Designing an antibody against GTP pyrophosphokinase

The target is GTP pyrophosphokinase from Actinomycetes, possibly a single domain of it: MCSFISDAYHVLDMLTTQPDVTVRTIKDYIAHPKPNGYRSLHAIVEIPVFLSDAARTVPVELQIRTVAMDFWASVEHKIYYKYDKDVPAELMDELSAAARVAHELDARMAELHRTVHG

The starting antibody Fv, numbered sequentially along its heavy (H:) and light (L:) chains, is: VH: EVQLVESGGGLVQPGGSLRLSCAASGYTSNADETHWVRQAPGKGLEWIGGIKLNTGKTIFSPKFKGRFTISADTSKNTAYLQMNSLRAEDTAVYYCARGDRYVWFAYWGQGTLVTVSS VL: DIQMTQSPSSLSASVGDRVTITCRASSSDEYDAYHWYQQKPGKAPKLLIYSENVLESGVPSRFSGSRSGTDFTLTISSLQPEDFATYYCQQNDANPPLATFGQGTKVEIK

Predicted starting complex, target first:
Amino acid sequence: MCSFISDAYHVLDMLTTQPDVTVRTIKDYIAHPKPNGYRSLHAIVEIPVFLSDAARTVPVELQIRTVAMDFWASVEHKIYYKYDKDVPAELMDELSAAARVAHELDARMAELHRTVHG
Amino acid sequence: EVQLVESGGGLVQPGGSLRLSCAASGYTSNADETHWVRQAPGKGLEWIGGIKLNTGKTIFSPKFKGRFTISADTSKNTAYLQMNSLRAEDTAVYYCARGDRYVWFAYWGQGTLVTVSS
Amino acid sequence: DIQMTQSPSSLSASVGDRVTITCRASSSDEYDAYHWYQQKPGKAPKLLIYSENVLESGVPSRFSGSRSGTDFTLTISSLQPEDFATYYCQQNDANPPLATFGQGTKVEIK
Repeated sequence: MCSFISDAYHVLDMLTTQPDVTVRTIKDYIAHPKPNGYRSLHAIVEIPVFLSDAARTVPVELQIRTVAMDFWASVEHKIYYKYDKDVPAELMDELSAAARVAHELDARMAELHRTVHG
Repeated sequence: EVQLVESGGGLVQPGGSLRLSCAASGYTSNADETHWVRQAPGKGLEWIGGIKLNTGKTIFSPKFKGRFTISADTSKNTAYLQMNSLRAEDTAVYYCARGDRYVWFAYWGQGTLVTVSS
Repeated sequence: DIQMTQSPSSLSASVGDRVTITCRASSSDEYDAYHWYQQKPGKAPKLLIYSENVLESGVPSRFSGSRSGTDFTLTISSLQPEDFATYYCQQNDANPPLATFGQGTKVEIK
């Protein structure tokens, strides 16, 4: 979890440029959110795992997001579970509106970050 | 603007060997991966393998592992494809490609033709 | 091993037509990524769309992509003369062969 959107991209780049890491896919849902408003960075990477005398690669999914994105995602998950995936349209509309508010928070935090450090 | 130039293609007899080069120019990262993709005449695209420039670590399509090797010279910003025990079915245009954060094949060279014929 | 099947293998169309090309993966999950490339005769492929539906910089907005399960669609809303080319879909996956191209779809002038 990251405080700023720029930190999420920084963490992604730091992890994916490591010598032992092979990147399979990256999906940038921060720049291009899912229809329900979900934002996150997803990366599928292969990482070496050393088993006694053997080295093997293991695929790992990395999900990198801000605190606001994570809060929204956790609430959306709880609602989805409560309605057994049959969420009423009015609640889906409210979740989408909340996602926009979460993104506005991240945008304001990014502006404060630039002002303090720039 | 990354530019890639393949070279080293030509006519070779079955059983022969050939080394292709992929020279990159423009601003690139040493952490970038370089990939080789081939296209037989009138046919589709086929991924061969790739190399992570900063480590020399290679990955291969299972079809090509063993006959082809990939290496790089970071000081020349150049990747190589060594092809051994060539067969008529290896006749193709060979492209190199560089990835970006999201895609393995974001930038492509113009290709170099390899013809395997007696 | 993953197979990518494009449909149709070729099509004839006129300038201004809406063109739809479908690519089907033999299996997929939410961890796979799908990309579209355009290739003109004698030229290298060019990235058009990455991650199913994101346009590469400089690609005209008449191109769009979508995904429904294992079906991936490239749409050209109003075909232009420069769009006559062969189009390839491509999957990245953690399972072998790791990167797989479809067989291609040739779009020809009618």

All structures and outcomes here are computed predictions, not experimental measurements.

Round 1. Problem: Is L:A94G predicted to bind more poorly than the starting design? Solution: No, more strongly, and it becomes the current lead. In CDR-L3, L:Ala94 grazes the target's Arg24, Glu46 and Pro59 (target residues carry no prefix). Glycine brushes only the first two, so losing the methyl may help by letting the antibody resettle. H:Lys57 gains a salt bridge to Asp20, H:Trp104 packs against Thr22, and L:Ala33 gains a backbone hydrogen bond to Thr25 while L:Asp32 loses one to Lys27.

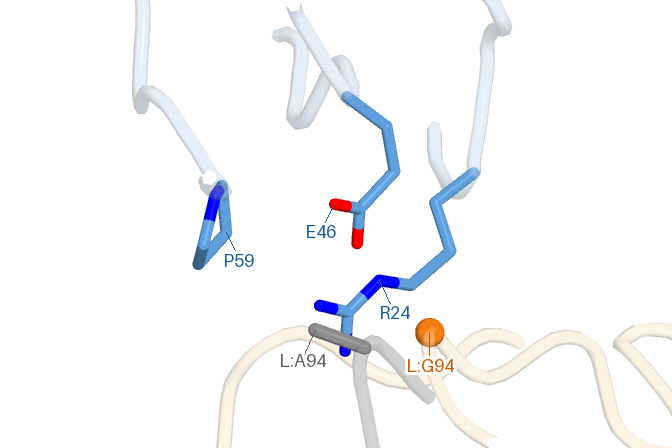
L:A94G beside Arg24, Glu46 and Pro59, with the old side chain gray, the new one orange and target residues blue. Throughout, dashed lines are the polar contacts of just the one model drawn; the text goes by what most predictions agree on, which may be fewer bonds.

Round 2. Problem: What is the outcome of L:E30D with L:Y31D? Solution: A predicted improvement, and both are kept. In CDR-L1, L:Glu30 only skims Lys27, whereas L:Asp30 makes a backbone hydrogen bond to it. L:Asp31 retains the tyrosine's backbone bond to Thr25 and contact with Ile44, and adds a hydrogen bond to His42, a plausible partner for a carboxylate despite the like charge of nearby Glu61. L:Asp32 regains its Lys27 bond but loses a salt bridge to Arg24, whose backbone now bonds to L:Asn92. The new Thr22 and Thr25 contacts from round 1 lapse.

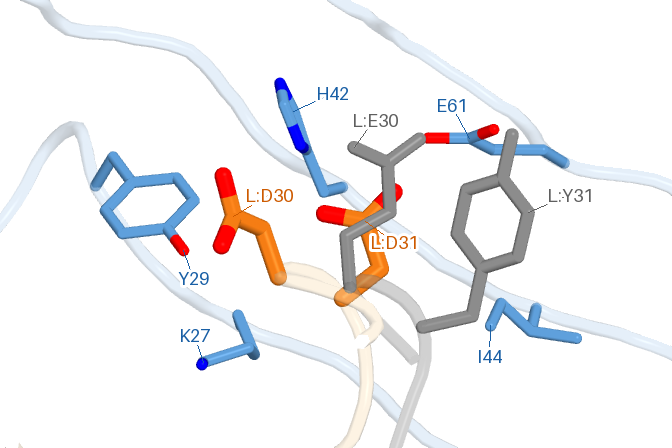
L:Y31D and L:E30D near Lys27, His42, Ile44 and Glu61, with the old binder laid onto the new pose.

Round 3. Problem: Are H:Y102L, L:D30T and L:N92R together likely to strengthen binding? Solution: No, they are predicted to weaken it greatly, and the lead stands. In the lead, H:Tyr102 of CDR-H3 lies against Ile26 and hydrogen-bonds to Asp28, which leucine's side chain cannot do. The other two positions hold Lys27 and Arg24. The variant cannot be placed reliably, so the cause stays open.

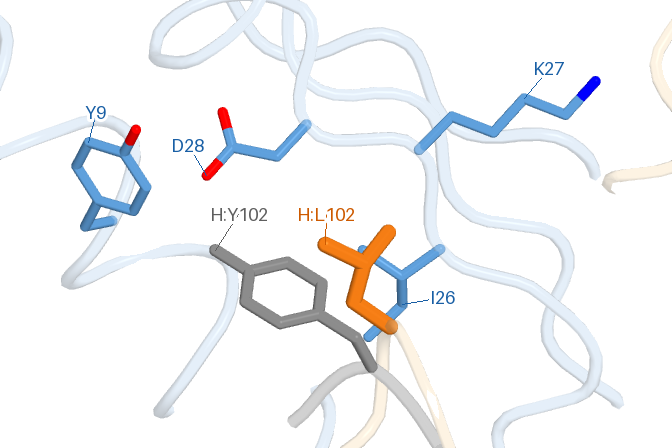
H:Y102L near Tyr9, Ile26, Lys27 and Asp28.

Round 4. Problem: Will H:A31L, L:S51M and L:G94E make binding worse? Solution: Yes, far worse in the model, so they are dropped. H:Ala31 and L:Ser51 sit lightly against Thr17 and Ile26, while L:Gly94 makes a backbone hydrogen bond to Arg24. All three replacements add bulk, but with no trustworthy pose, crowding is only a guess.

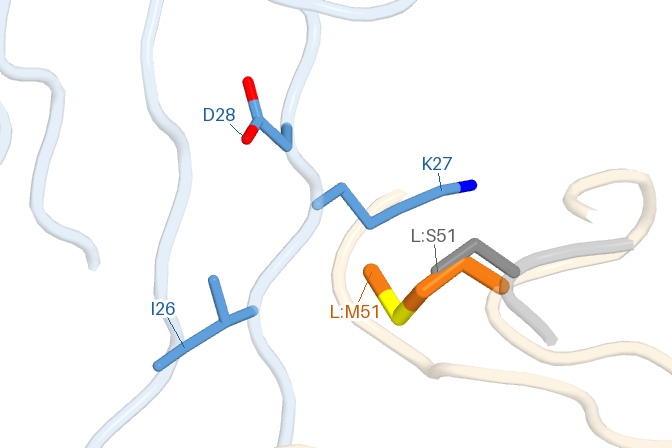
L:S51M near Ile26, Lys27 and Asp28, with the variant laid onto the earlier pose.

Round 5. Problem: Does L:D29N with L:N92S help, or is it a liability? Solution: It is a large predicted liability and is discarded. L:Asp29 has no lasting target contact, while L:Asn92 rests against Arg24 and bonds to its backbone. Serine may be too short for that job, though the pose is uncertain and neither mutation is isolated.

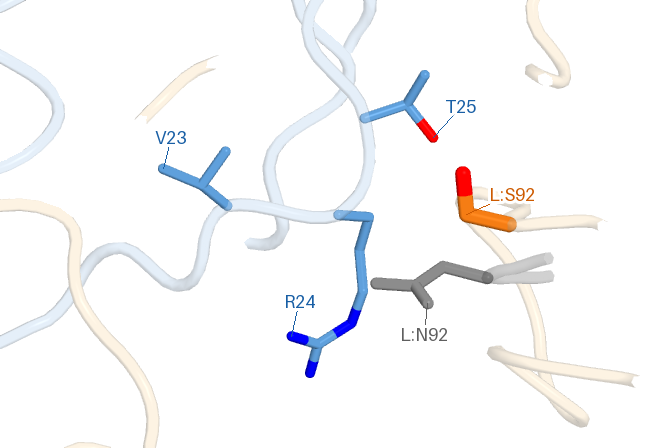
L:N92S beside Val23, Arg24 and Thr25.

Round 6. Problem: How does binding shift, if at all, with H:K52R, L:D31L and L:Y50L? Solution: Predicted binding falls sharply, and the lead stays. H:Lys52 in CDR-H2 bonds to the Val21 backbone, and framework L:Tyr50 brushes His32. Leucine cannot reproduce the side-chain hydrogen bond from L:Asp31 to His42, but no dependable pose emerges to settle the cause.

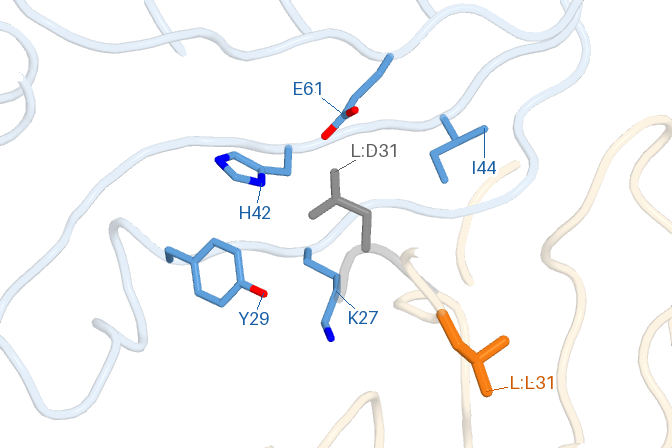
L:D31L near Lys27, His42, Ile44 and Glu61, with the variant laid onto the earlier pose.

Round 7. Problem: A colleague expects H:Y102F to bind more poorly than the current lead. Does the model agree? Solution: Yes, and by a wide margin, so tyrosine stays. Phenylalanine still packs against Ile26 and Asp28 but lacks the hydroxyl that bonds to Asp28. L:Asn92 also loses its bond to the Arg24 backbone. This single mutation suggests that ring packing alone is not enough here.

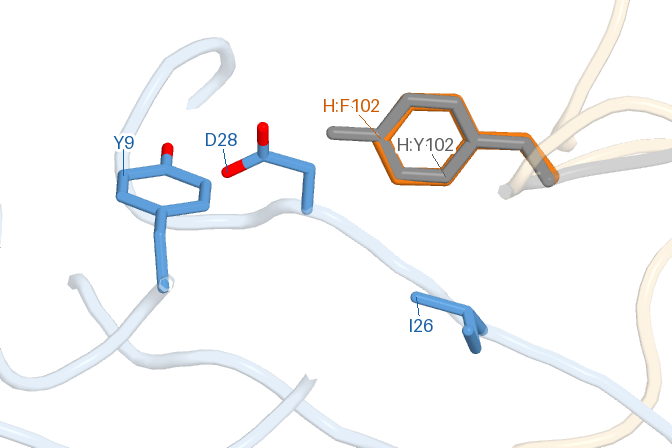
H:Y102F beside Tyr9, Ile26 and Asp28.

Round 8. Problem: What comes of H:T55S, H:K57R and L:G94A? Solution: No meaningful predicted shift, so the lead is unchanged. In CDR-H2, H:Ser55 keeps threonine's contact with Pro19 and adds a bond to its backbone. H:Arg57 hydrogen-bonds to Thr22 and the Asp20 backbone, where lysine made only glancing contact, and H:Lys52 and H:Asn54 gain backbone partners in Thr16 and Thr17. L:Ala94, however, loses glycine's bond to Arg24, so gains and losses may cancel.

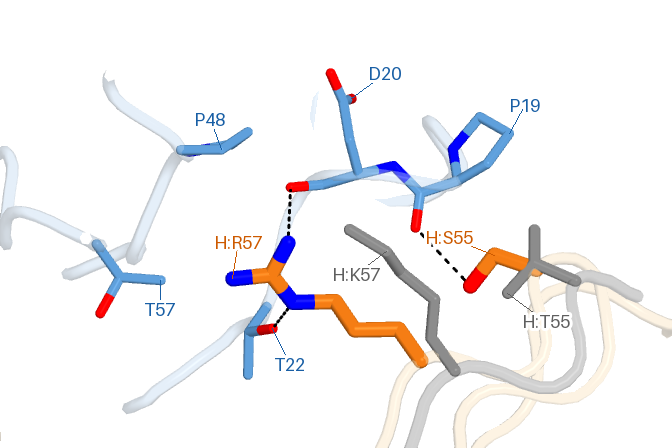
H:K57R and H:T55S near Pro19, Asp20 and Thr22.

Round 9. Problem: Is L:D32E with L:G94L likely to strengthen binding? Solution: No, it is predicted to weaken it, and neither is kept. L:Glu32 preserves the backbone bond to Lys27. L:Leu94 trades glycine's Arg24 bond for packing against Arg24, Ile44 and Pro59, while L:Asp93 picks up a backbone bond to Arg24. The extra packing does not rescue the pair, and either mutation could be responsible.

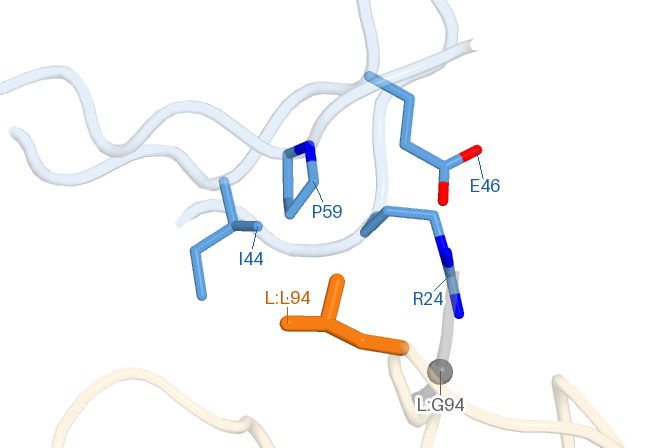
L:G94L among Arg24, Ile44, Glu46 and Pro59.

Round 10. Problem: Is H:A31L alone going to bind worse? Solution: No, about equally in the model, and the lead stands. Alanine in CDR-H1 just reaches Thr17, and leucine finds no consistent partner. Round 4's drop therefore probably involves its light-chain mutations.

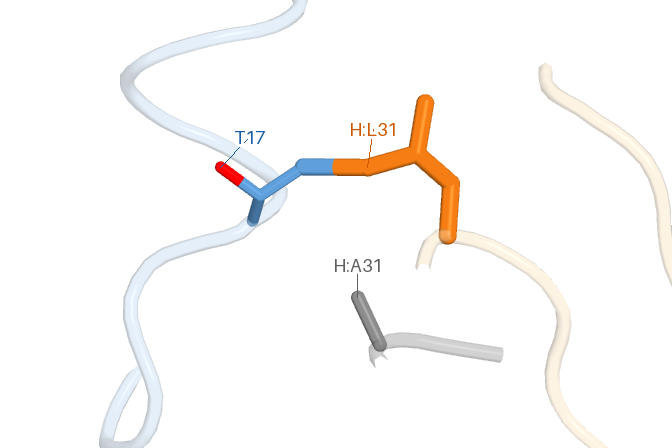
H:A31L near Thr17.

Round 11. Problem: Do H:D32Y, L:Y34F and L:D93G help or hurt? Solution: They improve predicted binding and all enter the lead. Neither H:32 nor L:34 contacts the target steadily, before or after. L:Gly93 gives up the aspartate's salt bridge to Arg24, but L:Asp32 forms one instead, while L:Asp29 ends up near the like-charged Glu61. Arg24 may prefer its new partner, though the contacts do not clearly explain the gain.

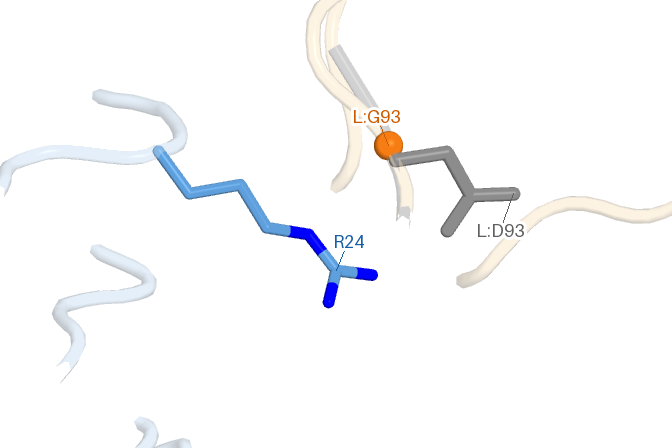
L:D93G beside Arg24.

Round 12. Problem: How does binding shift with H:K57R and H:Y102Q? Solution: Downward in the prediction, so both are dropped. H:Lys57 by now bonds to Thr22 and the Asp20 backbone, and arginine does the same with added packing. H:Gln102 still meets Ile26 but loses Asp28. Given round 7, that loss is the likelier cause.

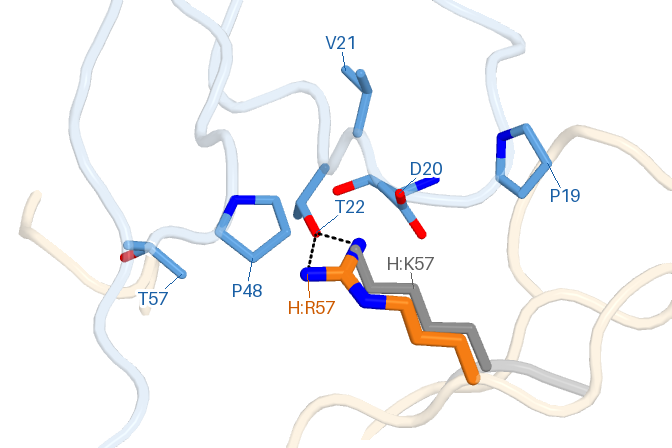
H:K57R near Pro19, Asp20, Val21 and Thr22.

Round 13. Problem: Is it true that L:A33L, L:Y50S and L:N92W bind more poorly than the current lead? Solution: Yes, predicted binding is far weaker, and the lead stays. L:Ala33 fits against Thr25 and Lys27, L:Asn92 holds Arg24, and L:Tyr50 skims His32. Leucine and tryptophan may overcrowd this target strand, but the model finds no convincing pose to check.

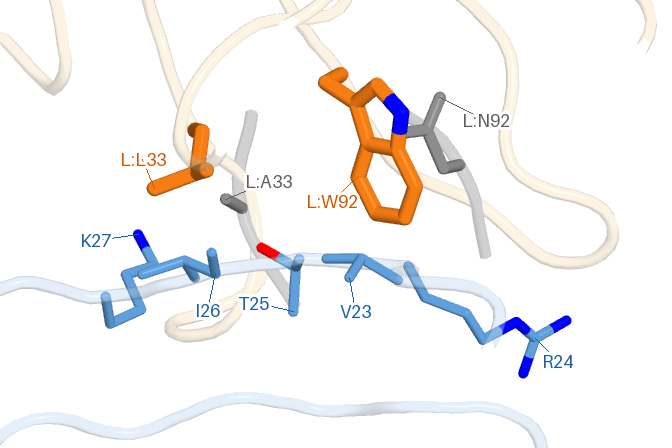
L:A33L and L:N92W along the target strand from Val23 to Lys27.

Round 14. Problem: What is the outcome of L:N92P with L:G93R? Solution: A predicted reduction, so neither is kept. Proline still rests against Arg24 but cannot donate asparagine's hydrogen bond, a plausible cost. L:Arg93, like glycine, hardly reaches Arg24. Elsewhere, H:Lys57 gains a salt bridge to Asp20, and L:Asn95 swaps Pro59 packing for a bond to the Thr57 backbone.

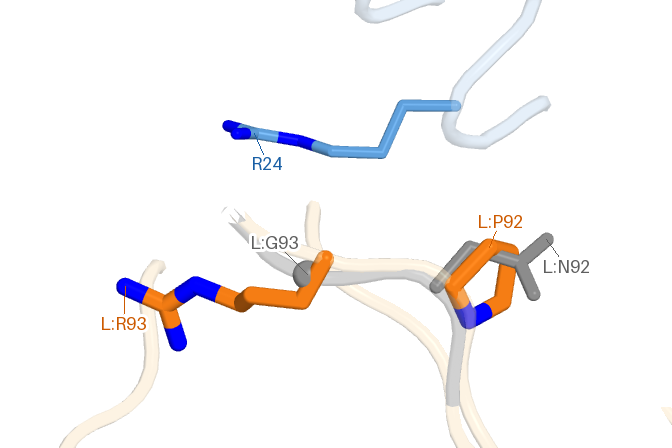
L:N92P and L:G93R beside Arg24.

Round 15. Problem: Is H:Y32N likely to strengthen binding? Solution: No, it is predicted to be neutral, and tyrosine remains. Neither residue holds a steady target contact, which suggests the tyrosine itself contributes little to round 11's gain.

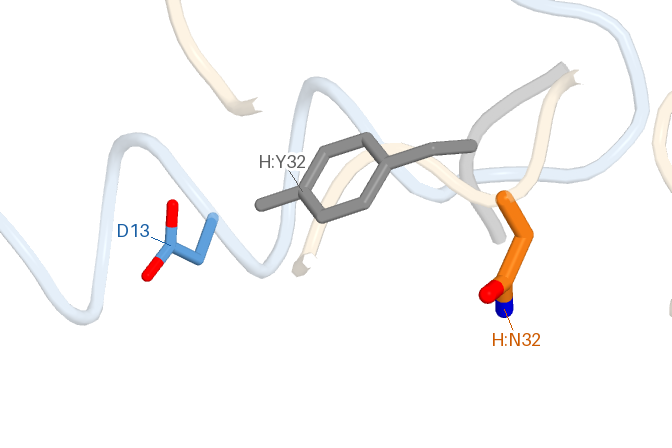
H:Y32N with the target's Asp13.

The best design comes from round 11 and is predicted to bind far better than the start. It carries H:D32Y, L:E30D, L:Y31D, L:Y34F, L:D93G and L:A94G: VH: EVQLVESGGGLVQPGGSLRLSCAASGYTSNAYETHWVRQAPGKGLEWIGGIKLNTGKTIFSPKFKGRFTISADTSKNTAYLQMNSLRAEDTAVYYCARGDRYVWFAYWGQGTLVTVSS VL: DIQMTQSPSSLSASVGDRVTITCRASSSDDDDAFHWYQQKPGKAPKLLIYSENVLESGVPSRFSGSRSGTDFTLTISSLQPEDFATYYCQQNGGNPPLATFGQGTKVEIK

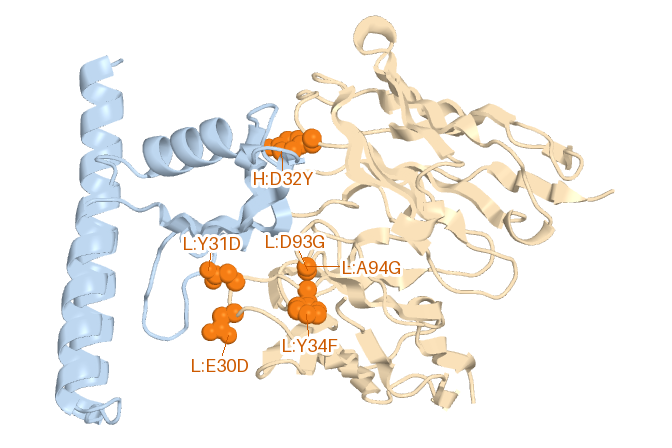
The final complex, with the target pale blue, the binder pale orange and changed side chains as orange spheres.

The predictions favor a binder that grips the target from Arg24 to Asp28. The clearest preference is tyrosine at H:102, with its ring against Ile26 and its hydroxyl bonded to Asp28. In CDR-L1, the best design has short acidic residues at L:30 to L:32, which make backbone bonds to Thr25 and Lys27 and engage His42 and Arg24, followed by a small alanine at L:33. CDR-L3 does best with a hydrogen-bonding asparagine at L:92 and glycines at L:93 and L:94.

Around this core, H:Arg101 pairs with Asp13, L:Glu52 pairs with Lys27, and H:Trp104, H:Lys52 and H:Lys57 bond to the target backbone, though none is tested alone. H:31 and H:32 appear tolerant. The predictions argue against removing the H:Tyr102 hydroxyl and, on weaker evidence from combined mutations, against replacing L:Asn92 or adding bulk at L:33 or L:94.